# A nanobody against NEDD8

NEDD8 is a small ubiquitin-like protein that regulates cullin-RING ubiquitin ligases. The site considered here covered one face of its β-sheet, the neighbouring loops and the C-terminal tail.

Target sequence: MLIKVKTLTGKEIELDIESGDKVERIKEKVEEKEGIPPAQQRLIFAGKQMNEDKTAADYKVVGGSVLHLVLALRGGC

Starting nanobody (VHH) sequence: QVQLVETGGGLVQAGGSLRLSCAASGNIFHIEPMGWYRQAPGKQRELVAAIDDEGYTYYADSVQGRFTISRDNAKNAVYLQMNSLTPEDTAVYFCNALFRTSYDPDDLALYWGQGTQVTVSS

Modelled complex:
Amino acid sequence: MLIKVKTLTGKEIELDIESGDKVERIKEKVEEKEGIPPAQQRLIFAGKQMNEDKTAADYKVVGGSVLHLVLALRGGC
Amino acid sequence: QVQLVETGGGLVQAGGSLRLSCAASGNIFHIEPMGWYRQAPGKQRELVAAIDDEGYTYYADSVQGRFTISRDNAKNAVYLQMNSLTPEDTAVYFCNALFRTSYDPDDLALYWGQGTQVTVSS
């Protein structure tokens, strides 16, 4: 299914994902397109920051969903 | 139910200074990062500076050393001190914040202010 990841600068990144994909995999796909390490990515959907260990389906992401990408000021870990 | 209001924009001559303020009001639980973005006519919006709830800061390369972001948690406000301004700094400046809406750290909402115009004349 096709989704969009929208940054705070207004850039939109289109991704093809599966409902069973973990959020960590979605962040890897963002990295492949934008070069942003997953540890610096915060994905927000429907009032929730998405946990890497959960899936797109856990957050009820569907085709046409827009995820918001916010960059962490400090690296992950 | 939450509002961000920017103030402090205006017209200034090159080499001058301005201080922007952004205050959050409404039913506020906790504010995580706050930041300033700017958009000049015909350009994409860019991140200028950000500060998190622990005081960690970020600056765009184009403003490093000239701009200082600060935060007053008691007032739920963020400030941007802009020194040594040039005409290239002319833009609408937007305040942005990520709000925690509960004790669950994953319950977040993203808010923008309406923007304040900064114009730097040569």

Numbering is sequential along each chain and follows no antibody scheme. All structures and binding outcomes were computed rather than measured. Each mutant was made from, and compared with, the best design so far, called the reference.

## CDR3 at target Gly47, Lys48 and Gln49

D106S altered CDR3 Asp106, whose backbone hydrogen-bonded to that of target Gln49. Compared with the reference, the mutation produced far looser predicted binding. The mutant could not be placed reliably on NEDD8. Serine has the same backbone groups, so the original contact did not explain the loss.

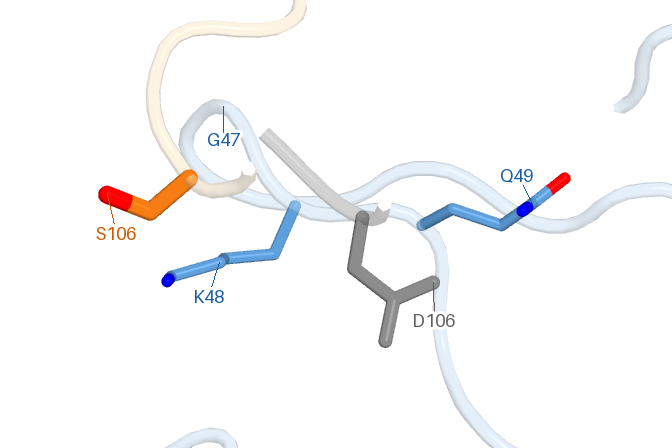
D106S overlaid on the reference pose, with the old side chain gray, the new one orange, and target Gly47, Lys48 and Gln49 blue. Dashes in these pictures mark polar contacts in a single prediction; some don't hold up in repeat predictions, and the text doesn't count them.

D106G removed the side chain from the same position opposite target Gln49. The result was that predicted binding deteriorated. No dependable complex emerged; glycine may have made the loop too flexible.

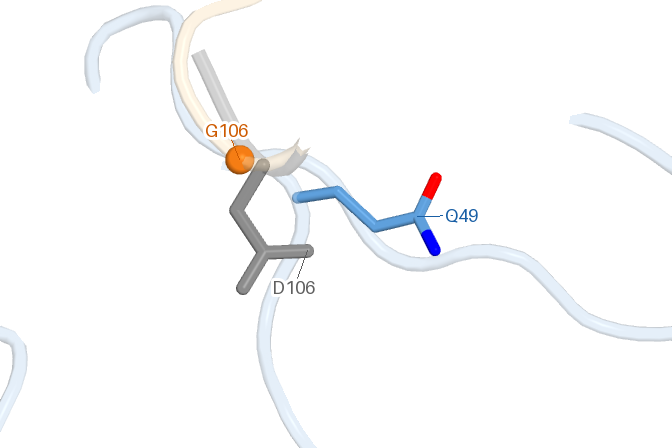
D106G beside target Gln49.

D107G replaced the next CDR3 residue, Asp107, which lay against target Lys48 and formed a salt bridge with it. This mutant's engagement with the target was predicted to fade sharply. Its position was uncertain, but glycine offers neither charge nor side-chain packing to a lysine, which probably contributed.

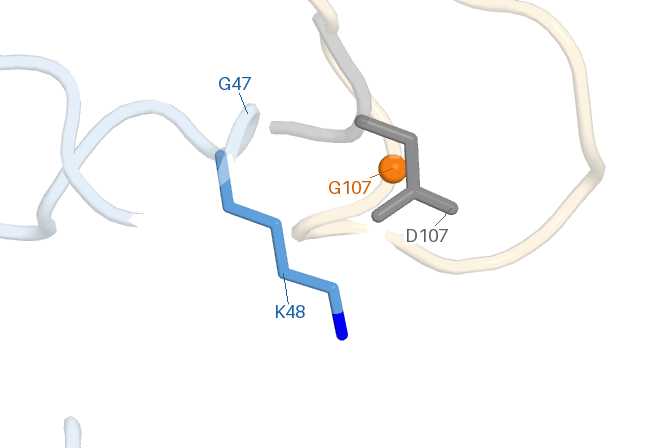
D107G with target Gly47 and Lys48.

## The sheet face and the tail

P33F/D52I/L98F/L108R changed all three CDRs. Binder Pro33 had grazed target Arg42, Asp52 had rested on target Leu73, and Leu98 on target Ile44. Binder Leu108 had packed against target Gln49 and shared a backbone hydrogen bond with target Gly47. Together, the mutations pushed predicted binding steeply downward. No reliable arrangement was found; crowding by larger side chains was plausible, but no mutation could be singled out.

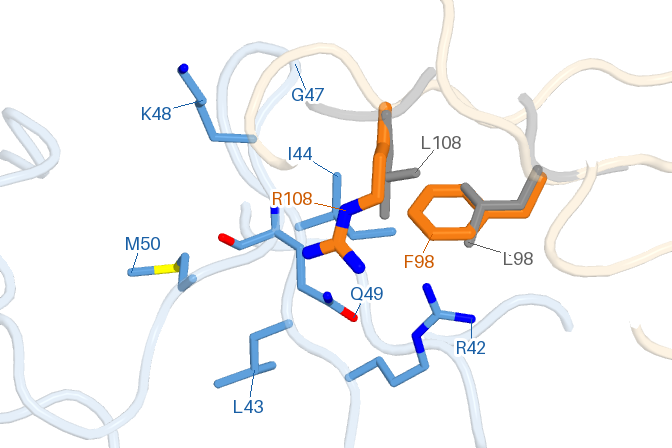
L108R and L98F overlaid on the reference pose, near target Arg42, Ile44, Gly47 and Gln49.

E54R reversed the charge of CDR2 Glu54, the salt-bridge partner of target Arg74. Relative to the reference, it gave about equivalent predicted binding and was not kept. The new arginine only brushed target Arg74, suggesting that the bridge had contributed little, as is common for ion pairs exposed to water.

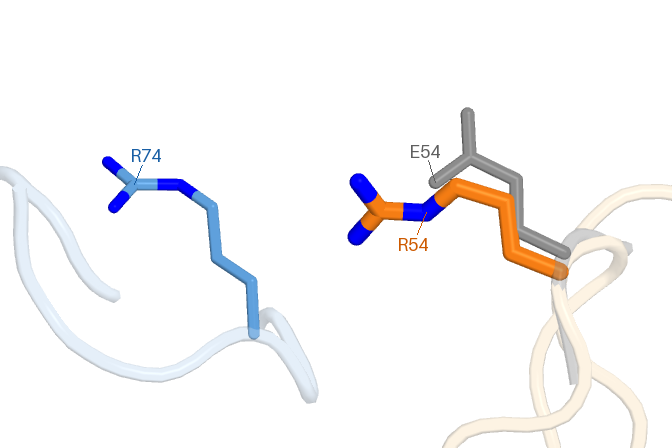
E54R beside target Arg74.

E32A/D52R/Y56K/L108W removed the carboxylate of CDR1 Glu32, which had paired with target Arg42. It also replaced binder Asp52 and Tyr56, lying on target Leu73 and Arg74 respectively, and binder Leu108, beside target Gly47 and Gln49. The upshot was that predicted binding deteriorated greatly. The modelled placement was unreliable. Repulsion from the target's arginines or the bulk of tryptophan could have been responsible.

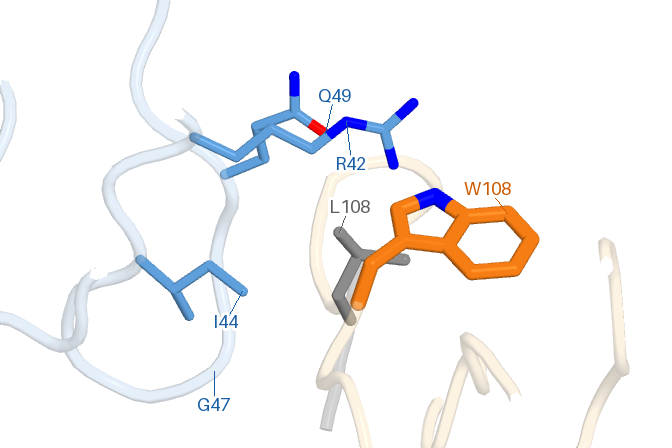
L108W with target Arg42, Ile44, Gly47 and Gln49.

L110I exchanged CDR3 Leu110, which rested against target Leu8, for its isomer. The mutant's engagement with the target was predicted to intensify, and it became the reference. Ile110 retained the contact with target Leu8 and also reached target Ile44 and His68. Branching closer to the backbone may have suited this largely hydrophobic surface.

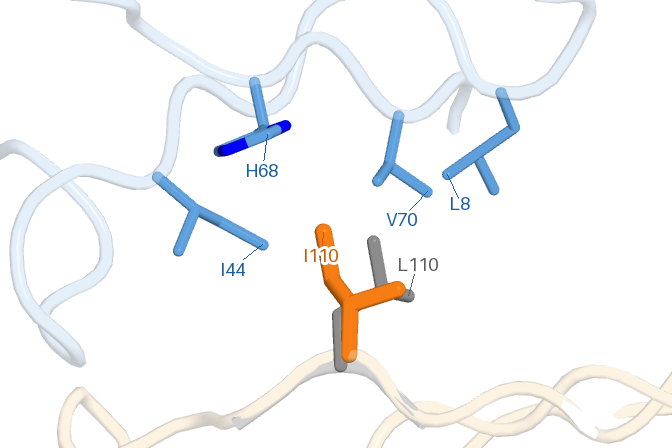
L110I with target Leu8, Ile44, His68 and Val70.

D52T/Y56F/N96Y/D107Y spanned CDR2 and CDR3. In the new reference, binder Asp52 touched target Leu73 and formed a salt bridge with target Arg74, on which binder Tyr56 lay. Binder Asn96 grazed target Leu8, and binder Asp107 paired with target Lys48. In short, the combination drove predicted binding far downward. No trustworthy complex resulted. Removing acidic partners from basic residues was a possible cause, although the effects were not separated.

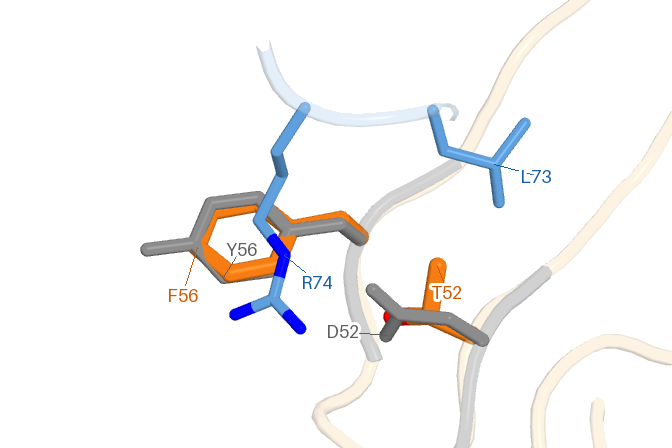
Y56F and D52T overlaid on the reference pose, with target Leu73 and Arg74.

P33I/Y58R changed two marginal residues: CDR1 Pro33 scarcely reached target Arg42, and CDR2 Tyr58 only skimmed target Leu73. Compared with the reference, the pair produced tighter predicted binding and was carried forward. Both new side chains lay against target Leu73, while binder Leu98 lost its packing against target Ile44. Isoleucine and the aliphatic stem of arginine probably enclosed the tail's leucine better, though neither mutation was tested alone.

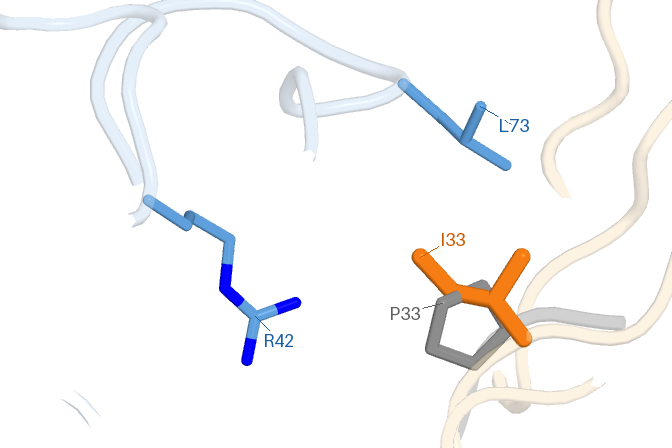
P33I with target Arg42 and Leu73.

## The periphery and the target's Leu8 loop

T57I/R100Q/Y103D/P105K altered CDR2 Thr57 and CDR3 Arg100 and Tyr103, none in persistent contact with NEDD8, along with CDR3 Pro105, which brushed target Gln49. The result was that predicted binding improved, and all four mutations entered the reference. Lys105 still only brushed target Gln49, and the others made no lasting contact. Direct contacts therefore did not explain the gain, which may have reflected loop shape or overall charge.

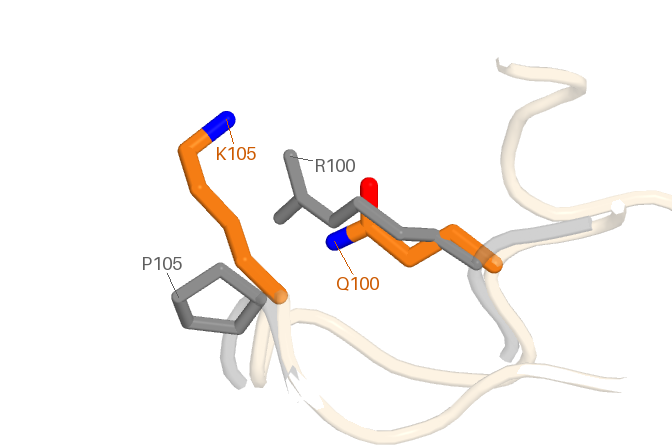
P105K and R100Q, with no target residue near enough to be drawn.

N96F put an aromatic ring at the base of CDR3, where Asn96 lightly touched target Leu8. The mutant's engagement was predicted to weaken greatly. Phe96 packed against that leucine, but framework Gln44 lost its hydrogen bond to target Thr9, and framework Arg45 its bond to the backbone of target Leu8. The ring may have wedged the framework away from this loop, costing more than the added packing returned.

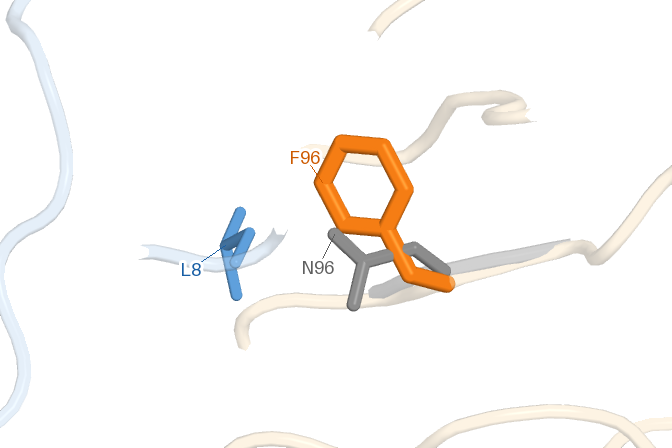
N96F beside target Leu8.

## Hydrophobic contacts and their polar borders

D52N/L98S neutralized binder Asp52, which lay on target Leu73, and shortened binder Leu98, which by then only skimmed target Arg42, Ile44 and Val70. Overall, the pair pushed predicted binding sharply downward. Asn52 kept its packing and hydrogen-bonded to the backbone of target Leu73, while Ser98 grazed only target Arg42. Binder Tyr56 and Ile110 gained contact with target Gly75 and Ile44, respectively. However, binder Ala50 left target Leu73, and binder Asp106 lost packing and a hydrogen bond with target Gln49. Either the missing charge or a small polar residue over the hydrophobic sheet could have outweighed the gains.

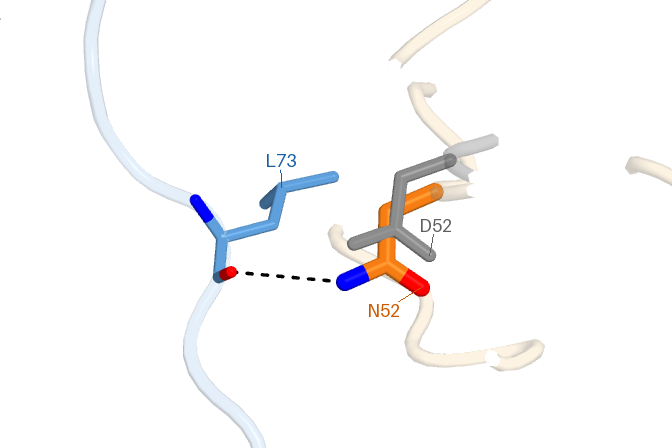
D52N beside target Leu73.

D106A truncated binder Asp106, which in this reference supplemented its backbone bond to target Gln49 with packing and further hydrogen bonding. Against the reference, the mutation produced roughly equivalent predicted binding and was not adopted. Ala106 kept only the backbone bond, so the carboxylate appeared dispensable here. The contacts did not show why serine and glycine had fared worse, although both had been tested in a different CDR3 sequence.

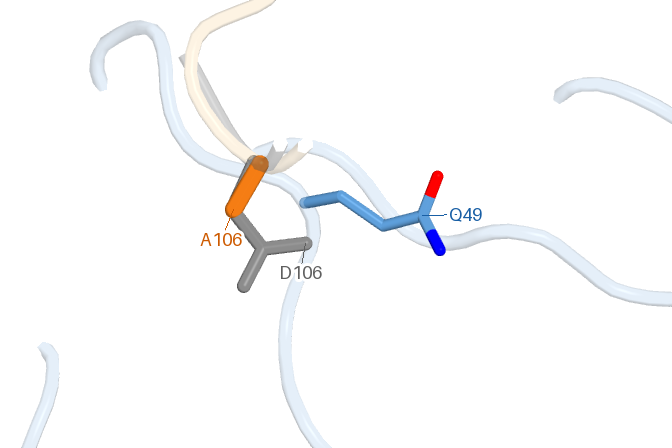
D106A beside target Gln49.

A50Q/D107L enlarged CDR2 Ala50, which touched target Leu73, and removed the charge through which CDR3 Asp107 paired with target Lys48. The net effect was that predicted binding deteriorated. Both new residues packed against the same partners, and framework Tyr37 and Gln44 made new contacts with target Thr9. Yet target Lys48 lost its salt bridges to binder positions 104 and 107, and binder Asp106 lost part of its hold on target Gln49. Leaving the lysine without acidic partners was a likely cause, although A50Q may have contributed.

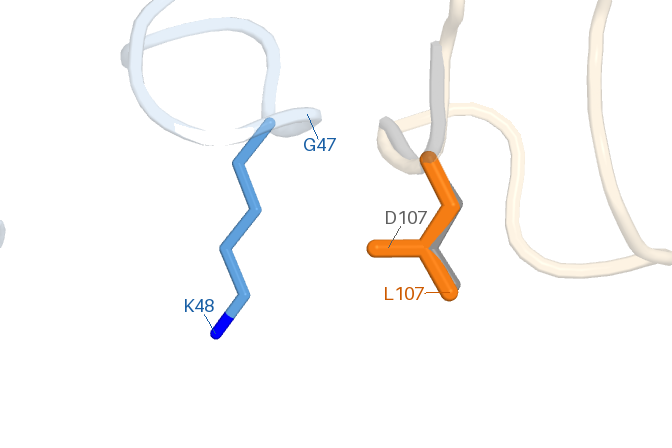
D107L with target Gly47 and Lys48.

I110L restored the original leucine in place of binder Ile110, which now lay against target Leu8, His68 and Val70. The mutant's engagement with the target was predicted to fade. Leucine touched the same residues, but contacts shifted elsewhere. Binder Ile33 and Arg58 lost their packing against target Leu73 as binder Tyr56 gained it, binder Leu98 returned to target Ile44, and framework Gln44 switched its hydrogen bond to the backbone of target Thr9. Isoleucine was thus preferred in both backgrounds, perhaps because it influenced how the whole nanobody sat.

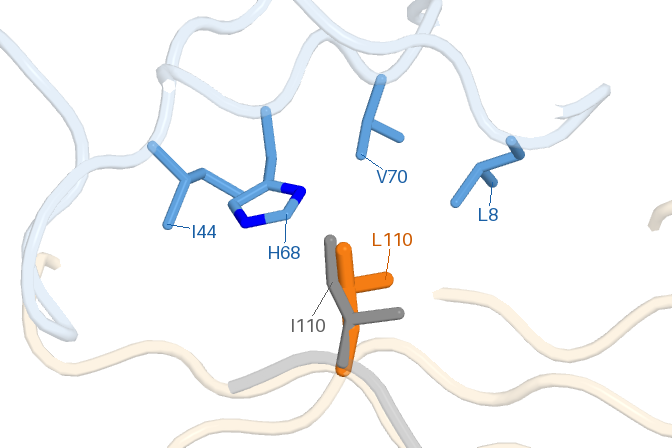
I110L with target Leu8, Ile44, His68 and Val70.

E32R/D52E/L98A/D106R reversed the charges of binder Glu32 and Asp106, the partners of target Arg42 and Gln49. It also lengthened binder Asp52 beside target Leu73 and trimmed binder Leu98, which lightly touched the sheet. Taken together, the mutations sent predicted binding far downward. The complex could not be modelled with confidence. Repulsion between binder Arg32 and target Arg42 was one plausible cause among several.

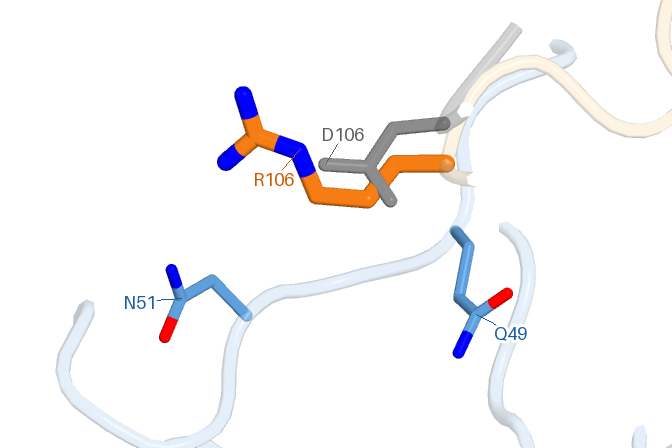
D106R with target Gln49 and Asn51.

## The whole interface

The best design carried P33I/T57I/Y58R/R100Q/Y103D/P105K/L110I. It was predicted to bind far better than the starting nanobody, and its interface was modelled with confidence.

Final sequence: QVQLVETGGGLVQAGGSLRLSCAASGNIFHIEIMGWYRQAPGKQRELVAAIDDEGYIRYADSVQGRFTISRDNAKNAVYLQMNSLTPEDTAVYFCNALFQTSDDKDDLAIYWGQGTQVTVSS

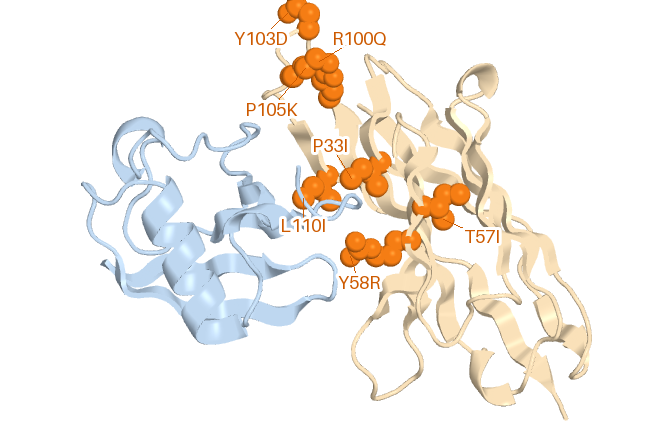
The final complex, with NEDD8 pale blue, the nanobody pale orange, and side chains that differ from the start as orange spheres.

The predictions favored a binder that covered two hydrophobic areas. On the sheet and adjoining loop, binder Ile110 met target Leu8, His68 and Val70, binder Leu108 covered target Ile44, and the framework aromatics Tyr37 and Trp112 also lay on target Leu8. In the tail, target Leu73 was best served by binder Ile33 and Arg58 together, alongside Ala50 and Asp52, with binder Tyr56 against target Arg74.

Around these areas, the favored design kept acidic side chains opposite basic ones: binder Glu32 at target Arg42, and binder Asp104 and Asp107 at target Lys48. The evidence was most direct for Asp107, whereas the charge of binder Glu54 appeared optional. The design also preserved backbone hydrogen bonds from binder positions 106 and 108 to target Gln49 and Gly47, and hydrogen bonds from framework Gln44 and Arg45 to the target's Leu8 loop.

Within the binder, the predictions disfavored glycine at 106 or 107, serine at 106 in the starting loop, an aromatic ring at 96, and leucine in place of isoleucine at 110. Every combination that replaced Glu32, Asp52, Leu98 or Leu108 also fared far worse, which argued for caution at those positions, although none was mutated alone.